# Shaping a nanobody against a bacterial acetyltransferase

The target is a bacterial protein containing a GNAT acetyltransferase domain.

Target sequence: MQYWPLFEKDSEVFVGCCGLRPYSPEEEIYELGFHLTRDYWGKGYAMEAARAVIDYAFGELKVKALFARHHPDNEVSRHMLSKLGFEYVRDERYEPTGLMHPSYLLKKE

Starting nanobody: EVQVVESGGGLVQPGGSLRLSCAASGFTFSGRPRGVGWYRQAPGNQHERVAIIYSDGSTMYPDSVKGRFTISRDNAKNTGYLQMNSLKSEDTAVYYCATLLVLPHIYMFGYWGQGTQVTVSS

In silico complex, binder last:
Amino acid sequence: MQYWPLFEKDSEVFVGCCGLRPYSPEEEIYELGFHLTRDYWGKGYAMEAARAVIDYAFGELKVKALFARHHPDNEVSRHMLSKLGFEYVRDERYEPTGLMHPSYLLKKE
Amino acid sequence: EVQVVESGGGLVQPGGSLRLSCAASGFTFSGRPRGVGWYRQAPGNQHERVAIIYSDGSTMYPDSVKGRFTISRDNAKNTGYLQMNSLKSEDTAVYYCATLLVLPHIYMFGYWGQGTQVTVSS
């Protein structure tokens, strides 16, 4: 699985990335991730990309669930994950930061 | 697995032409519009966009190649093409392609292959 680079159509400017990586491949659970450059926050681009990647994951890759997490101080990601239908499941320690990150699952209905 | 294979590169004299092909498989967004993009990278440089064709057939070219390069695609074969005319030594690079997904305000690029070398020298 990989992250896909995102570009704004009108300007052709790189605005970020969105994609999937393994979380628990044997359970068919992959982690959704996204990152936008700061200048392009608040334009709905992350939502557009995430919805497309979610549709691909469930529709083409046939994953059982998607996992997501965010830095505990990242309220924008919390709000976005809620809008995408992710449900909080627990805090997990994320080794690169050493912090407990809120973690979520999205299951196919 | 996603596979992207570029082909058609080679050695050509200045002023010559080459036609590159891009075959992509395993990377689809069922029911969503798709496009094709071509990029190149010379040694020591960052990659440069050289052509995009969107799902509606519209195209984008930077000034460095406008008028000399033409992108096209065959939707039935999920294959893109780049016709390169009036080649210059500064066009020497490894050329990469990707299938792209077109969304309302953004587009997403898929995988890059190993690339195909284009060398323009006298």

The target's site has a strand and loop running from Q2 to E12, beside a helical surface running from Y45 to E60. Numbering is sequential along each chain and follows no antibody scheme. All structures and effects on binding here come from computation, not experiment.

Each trial mutates the parent, meaning the best nanobody so far.

## Trial 1

Problem: Should T28R be avoided?

Solution: Not necessarily; it is predicted to be neutral. In CDR1, T28 only grazes target Y56 and E60. Arginine grazes E60 without forming a salt bridge, and framework R49 stops packing against target E12. The parent stays.

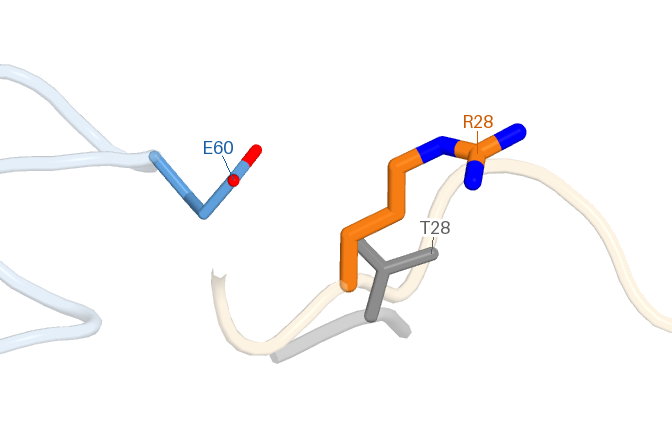
T28R beside target E60, with the old side chain gray, the new one orange and target residues blue. Each close-up shows one of several predicted models, with close polar atoms joined by dashes; only those that persist from model to model count as bonds in the text.

## Trial 2

Problem: Explain how I106W changes binding.

Solution: It erodes predicted binding. In CDR3, I106 nestles against target F7, Y45, E48 and A49, between strand and helix. Tryptophan cannot be placed reliably, so crowding is only a possible explanation. The mutation is dropped.

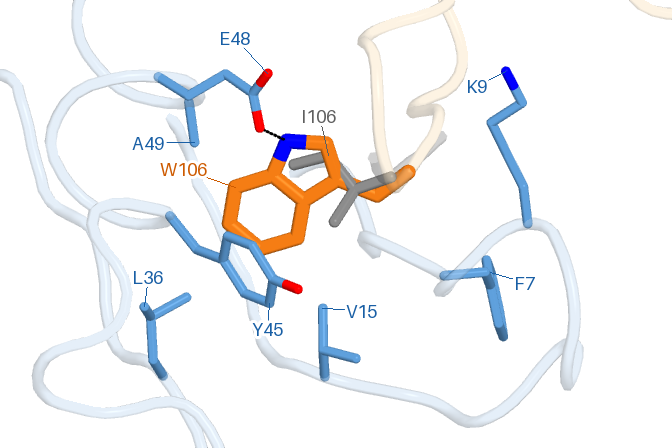
I106W among target F7, K9, V15, L36, Y45, E48 and A49.

## Trial 3

Problem: After P104R and I106V, does the nanobody bind more or less avidly?

Solution: Apparently neither; modelled binding looks unchanged. At CDR3 position 104, arginine keeps the backbone hydrogen bond to target K9 and trades packing against E48 for a backbone hydrogen bond to it. The smaller V106 loses target A49, while binder R34 gains a salt bridge with target E60. Neither mutation is kept.

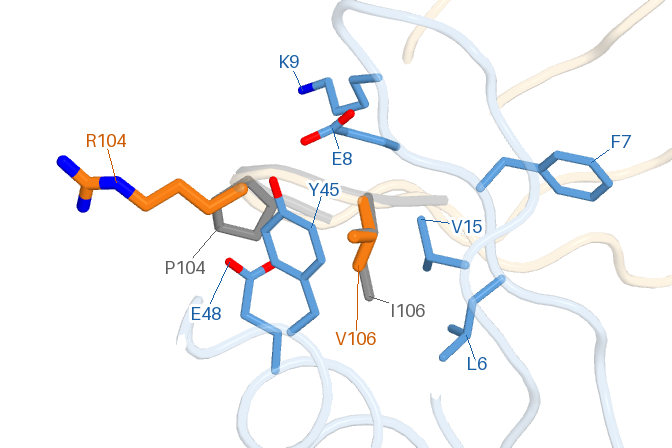
P104R and I106V with target F7, K9, Y45 and E48.

## Trial 4

Problem: If we make T28I and S30R, do we lose affinity?

Solution: No, predicted affinity is kept. In CDR1, I28 rests against target W4 and Y56, where threonine makes little contact. R30, like serine, only skims target E60. The added packing brings the pair no evident benefit, and the parent stays.

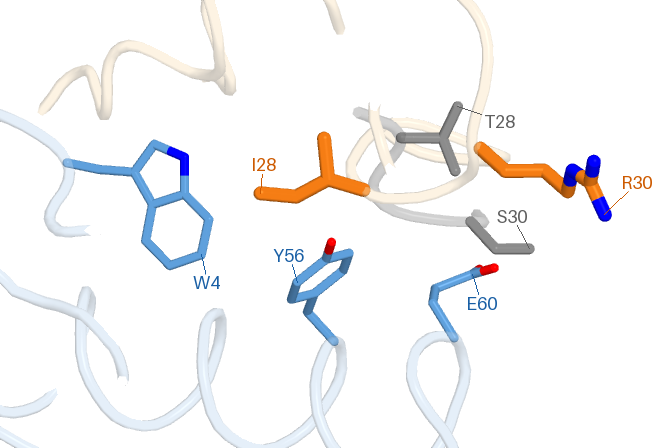
T28I and S30R near target W4, Y56 and E60.

## Trial 5

Problem: State whether R32I with I106V is favourable or unfavourable for binding.

Solution: Neither; the prediction looks neutral. CDR1 position 32 gives up its salt bridge with target D55 and its packing against A52. V106 exchanges target A49 for L6, and the backbone of binder G110 gains a hydrogen bond to target Q2. The salt bridge seems dispensable, or its loss is offset. Neither mutation is retained.

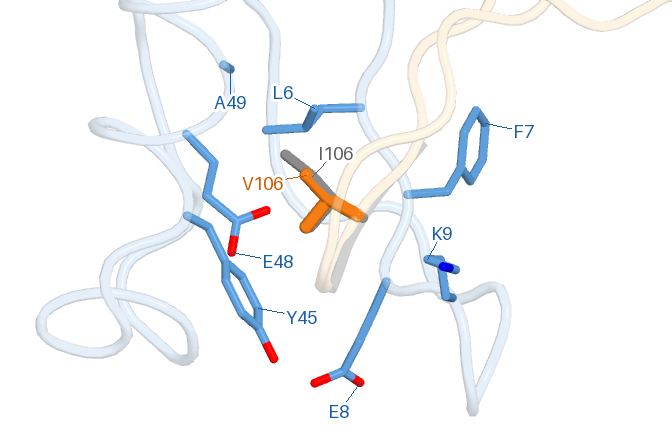
I106V among target L6, F7, Y45, E48 and A49.

## Trial 6

Problem: True or false: with F27L and Y107L, the nanobody no longer binds as well as the parent.

Solution: False; it is predicted to bind about as well. CDR1 position 27 makes no lasting contact either way. In CDR3, L107 keeps the main-chain hydrogen bond with target F7 and packing against K9, but loses packing against F7 and all contact with E12. Binder V102 also leaves target K9. The contacts do not explain this tolerance, and the parent stays.

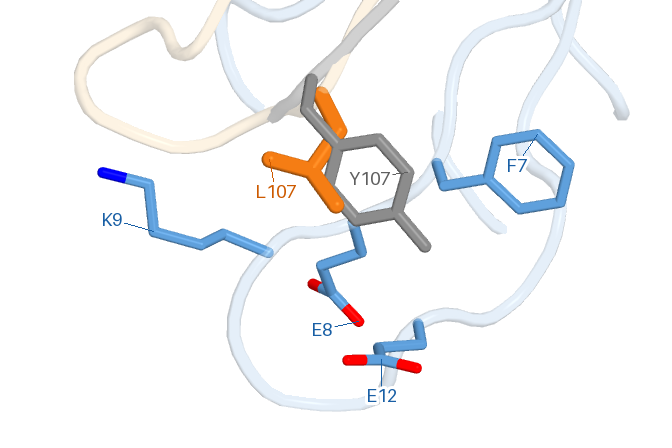
Y107L beside target F7, E8, K9 and E12.

## Trial 7

Problem: Should R32P with H105S be avoided?

Solution: Not necessarily; the computed effect is neutral. P32 loses arginine's contacts with target A52 and D55. In CDR3, S105 stops packing against target E48 but preserves histidine's hydrogen bonds with K9 and E48, which may be why a small polar residue suffices. Binder G110 and Y111 pick up target Q2 and W4, respectively. The parent is unchanged.

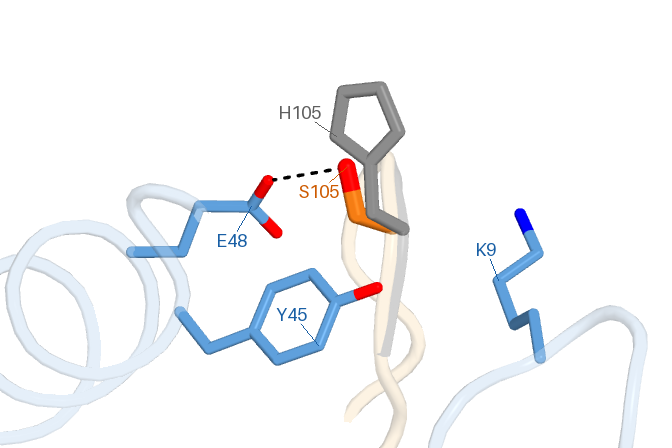
H105S with target K9, Y45 and E48.

## Trial 8

Problem: Explain briefly how F109P changes binding.

Solution: It boosts predicted binding. At this CDR3 position, proline still lies against target P5 and F7, although the main-chain hydrogen bond with P5 disappears. Binder T28 gains a hydrogen bond to target E60. Proline restricts backbone motion, so it may hold the loop in a shape that suits the strand. F109P joins the parent.

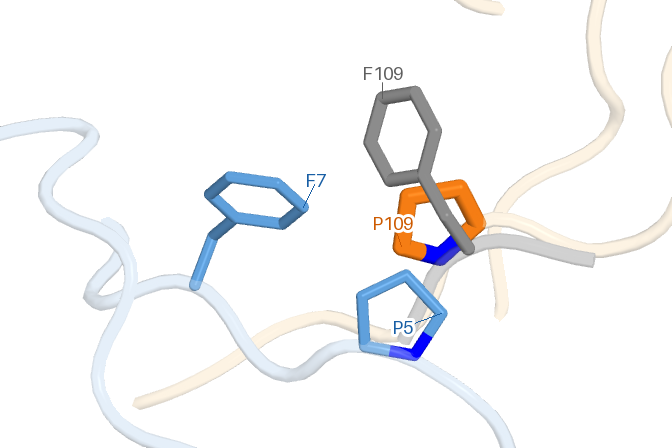
F109P against target P5 and F7.

## Trial 9

Problem: After I106Y, does the nanobody bind more or less avidly?

Solution: Less avidly, the prediction suggests. Tyrosine keeps target F7 and Y45 but trades E48 and A49 for E8 and V15. Despite some gains elsewhere, binder M108 loses target A49, and CDR1 loses contacts with target W4 and E60. As with tryptophan, a large ring here seems to disturb the fit. The parent keeps I106.

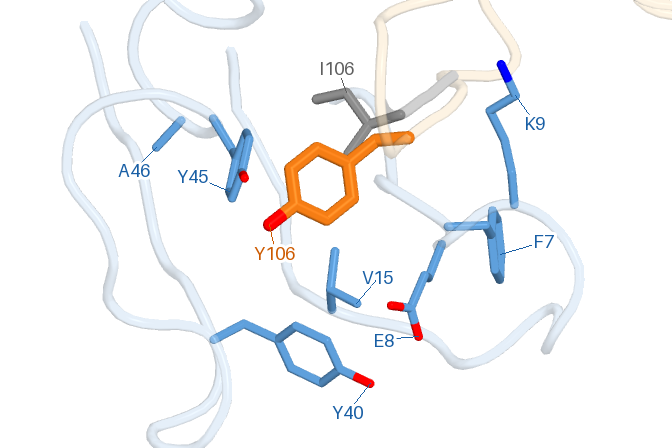
I106Y among target F7, E8, V15 and Y45.

## Trial 10

Problem: If we make L101P, do we lose affinity?

Solution: Yes, predicted affinity falls sharply. L101, in CDR3, only brushes target A52, so lost contact hardly explains the drop. Proline's placement is uncertain; its ring and missing amide hydrogen might distort the loop. The mutation is dropped.

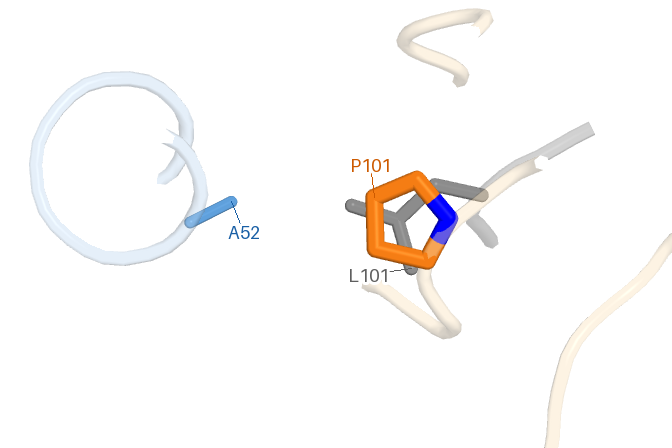
L101P near target A52.

## Trial 11

Problem: State whether L103F with I106G is favourable or unfavourable for binding.

Solution: Strongly favourable, by prediction. In CDR3, L103 touches target E48 and A52 and makes a backbone hydrogen bond to K9; F103 instead lies against target L6, E48 and A49. G106 gives up isoleucine's packing. CDR1 contacts also shift: T28 and R32 gain contacts with target E60, S30 loses one, and F29 leaves target W4 and Y56.

Glycine may make room for phenylalanine to reach the hydrophobic patch between strand and helix, but this trial cannot divide the credit. Both mutations join the parent.

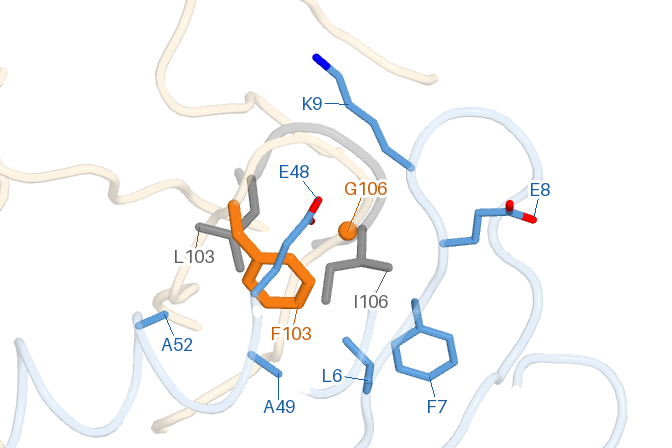
L103F and I106G with target L6, F7, K9, E48, A49 and A52.

## Trial 12

Problem: True or false: with Y107F, the nanobody no longer binds as well as the parent.

Solution: True, it is predicted to bind far less well. Phenylalanine keeps the ring packing and the main-chain bond with target F7, but has no hydroxyl to hydrogen-bond to target E12. Binder Y54 loses its bond to E12 too, while R34 gains a salt bridge with target D55. The hydroxyl seems important in this parent, though the earlier tolerance of Y107L suggests that context matters. Y107 stays.

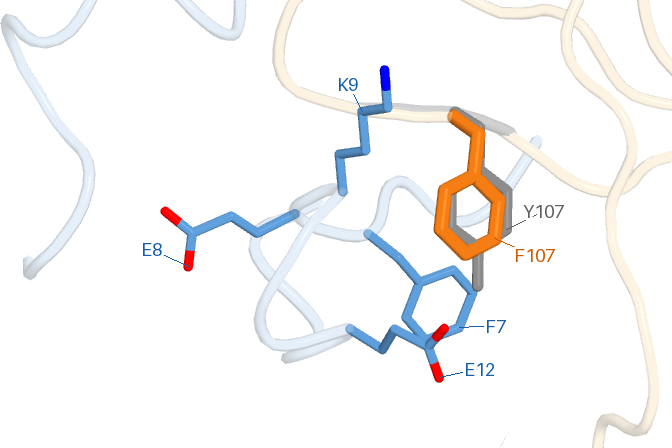
Y107F beside target F7, E8, K9 and E12.

## Trial 13

Problem: Should Y54E be avoided?

Solution: Not necessarily; modelled binding is about the same. In CDR2, Y54 touches target K9 and hydrogen-bonds to E12, whereas glutamate forms a salt bridge with K9. Among other shifts, binder D56 loses its own bridge to that lysine, so gains and losses may cancel. The parent stays.

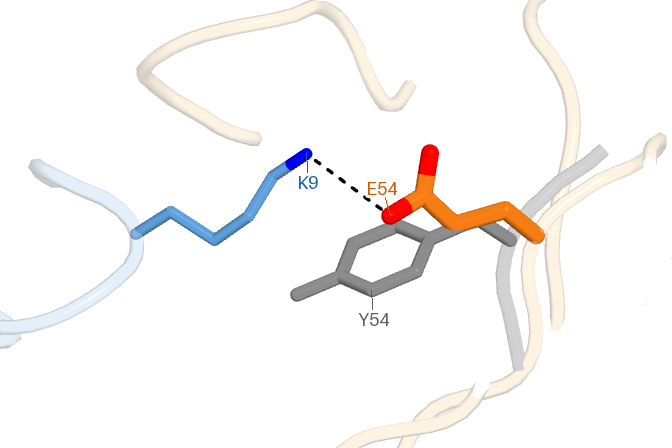
Y54E near target K9, with the old binder laid onto the new pose.

## Trial 14

Problem: Explain how M60E with Y107R changes binding.

Solution: The pair severely erodes predicted binding. In CDR2, E60 loses methionine's packing against target E12. R107 keeps the main-chain bond with target F7 and forms a salt bridge with E12, but its packing moves from those residues to K9. Charge pairing apparently cannot replace what is lost, though neither mutation can be blamed alone. Both are dropped.

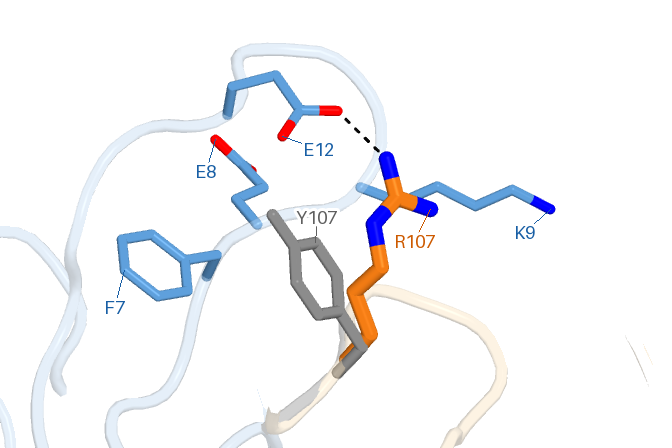
Y107R beside target F7, E8, K9 and E12.

## Trial 15

Problem: After M108L, does the nanobody bind more or less avidly?

Solution: Less avidly, as modelled. In CDR3, M108 spans target W4, P5 and L6 on the strand and A49 and V53 on the helix. Leucine keeps only W4 and L6, probably because its shorter, branched side chain lacks methionine's reach. M108 stays.

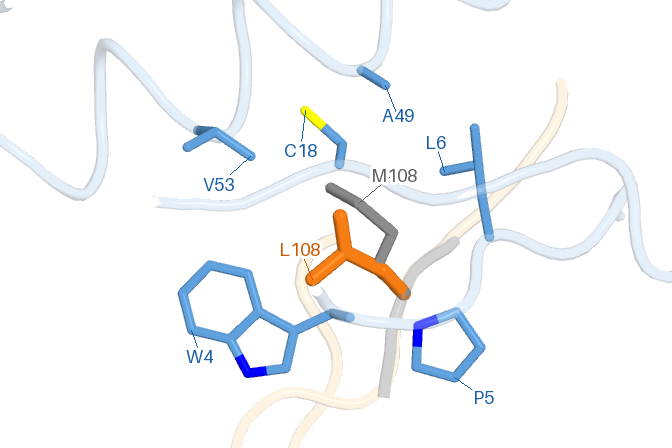
M108L among target W4, P5, L6, C18, A49 and V53.

## Trial 16

Problem: If we make F103L and Y107F, do we lose affinity?

Solution: Yes, computed affinity falls steeply. L103 retains target E48 and A49 but loses L6, and binder positions 107 and 54 again lose their hydrogen bonds to target E12. Y107F alone already carries a large predicted penalty, so the cost of F103L is unclear. Neither is kept.

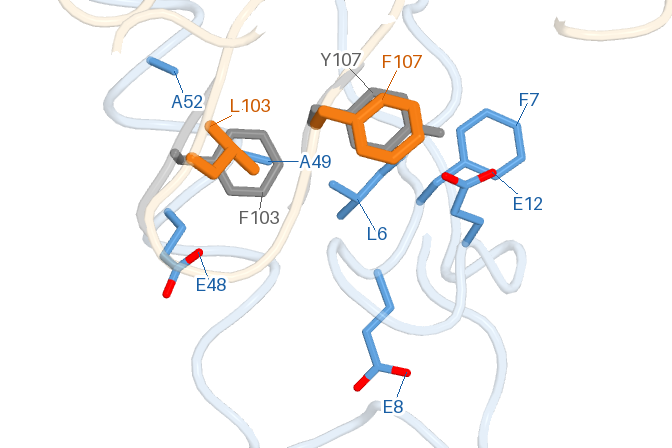
F103L and Y107F with target L6, F7, E12, E48 and A49.

## Trial 17

Problem: State whether P33Y is favourable or unfavourable for binding.

Solution: Favourable, by prediction. In CDR1, P33 has no persistent contact, whereas tyrosine lies along target R51, A52 and D55. Binder R34 gains a salt bridge with target D55, and L101 settles against target A52 and V53. This wider coverage of the helix seems to outweigh binder R32 leaving target E60 and Y54 losing its bond to target E12. P33Y is kept.

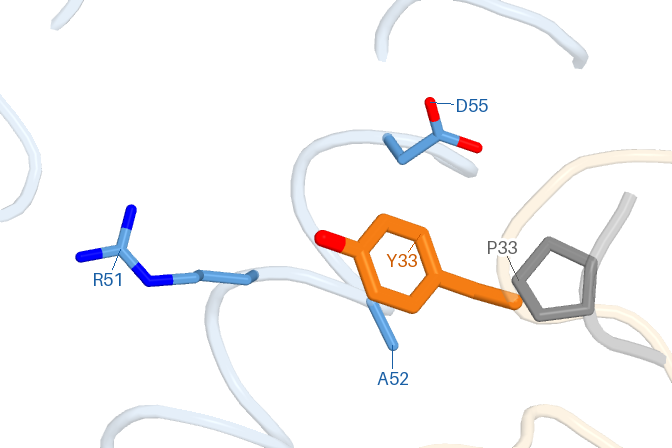
P33Y against target R51, A52 and D55.

## What this target wants from a binder

The best design carries P33Y, L103F, I106G and F109P. It is predicted to bind far better than the start, and its interface is modelled with confidence.

Final nanobody: EVQVVESGGGLVQPGGSLRLSCAASGFTFSGRYRGVGWYRQAPGNQHERVAIIYSDGSTMYPDSVKGRFTISRDNAKNTGYLQMNSLKSEDTAVYYCATLLVFPHGYMPGYWGQGTQVTVSS

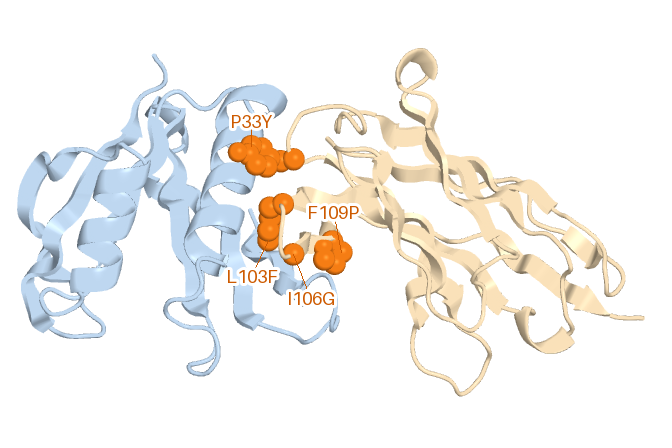
The final complex, with the target pale blue, the binder pale orange and side chains that differ from the start as orange spheres.

The predictions favour a CDR3 that grips strand and helix together. Binder positions 105 and 107 make main-chain hydrogen bonds with target K9 and F7, respectively. A long, flexible methionine at 108 and phenylalanine at 103, paired with glycine at 106, cover the hydrophobic patch around target L6 and A49. Proline suits binder position 109, and tyrosine at 33 extends the interface along the helix. In the later parent, tyrosine is strongly preferred to phenylalanine at 107, although its hydrogen bond to target E12 is not evident in the final model.

The predictions argue against large aromatics at binder position 106, proline at 101, leucine at 108, and M60E combined with Y107R. The substitutions tried at 27, 28, 30, 32, 54, 104 and 105 are tolerated, mostly in pairs, without helping. Overall, well-fitted packing and loop shape appear to offer more here than added charge.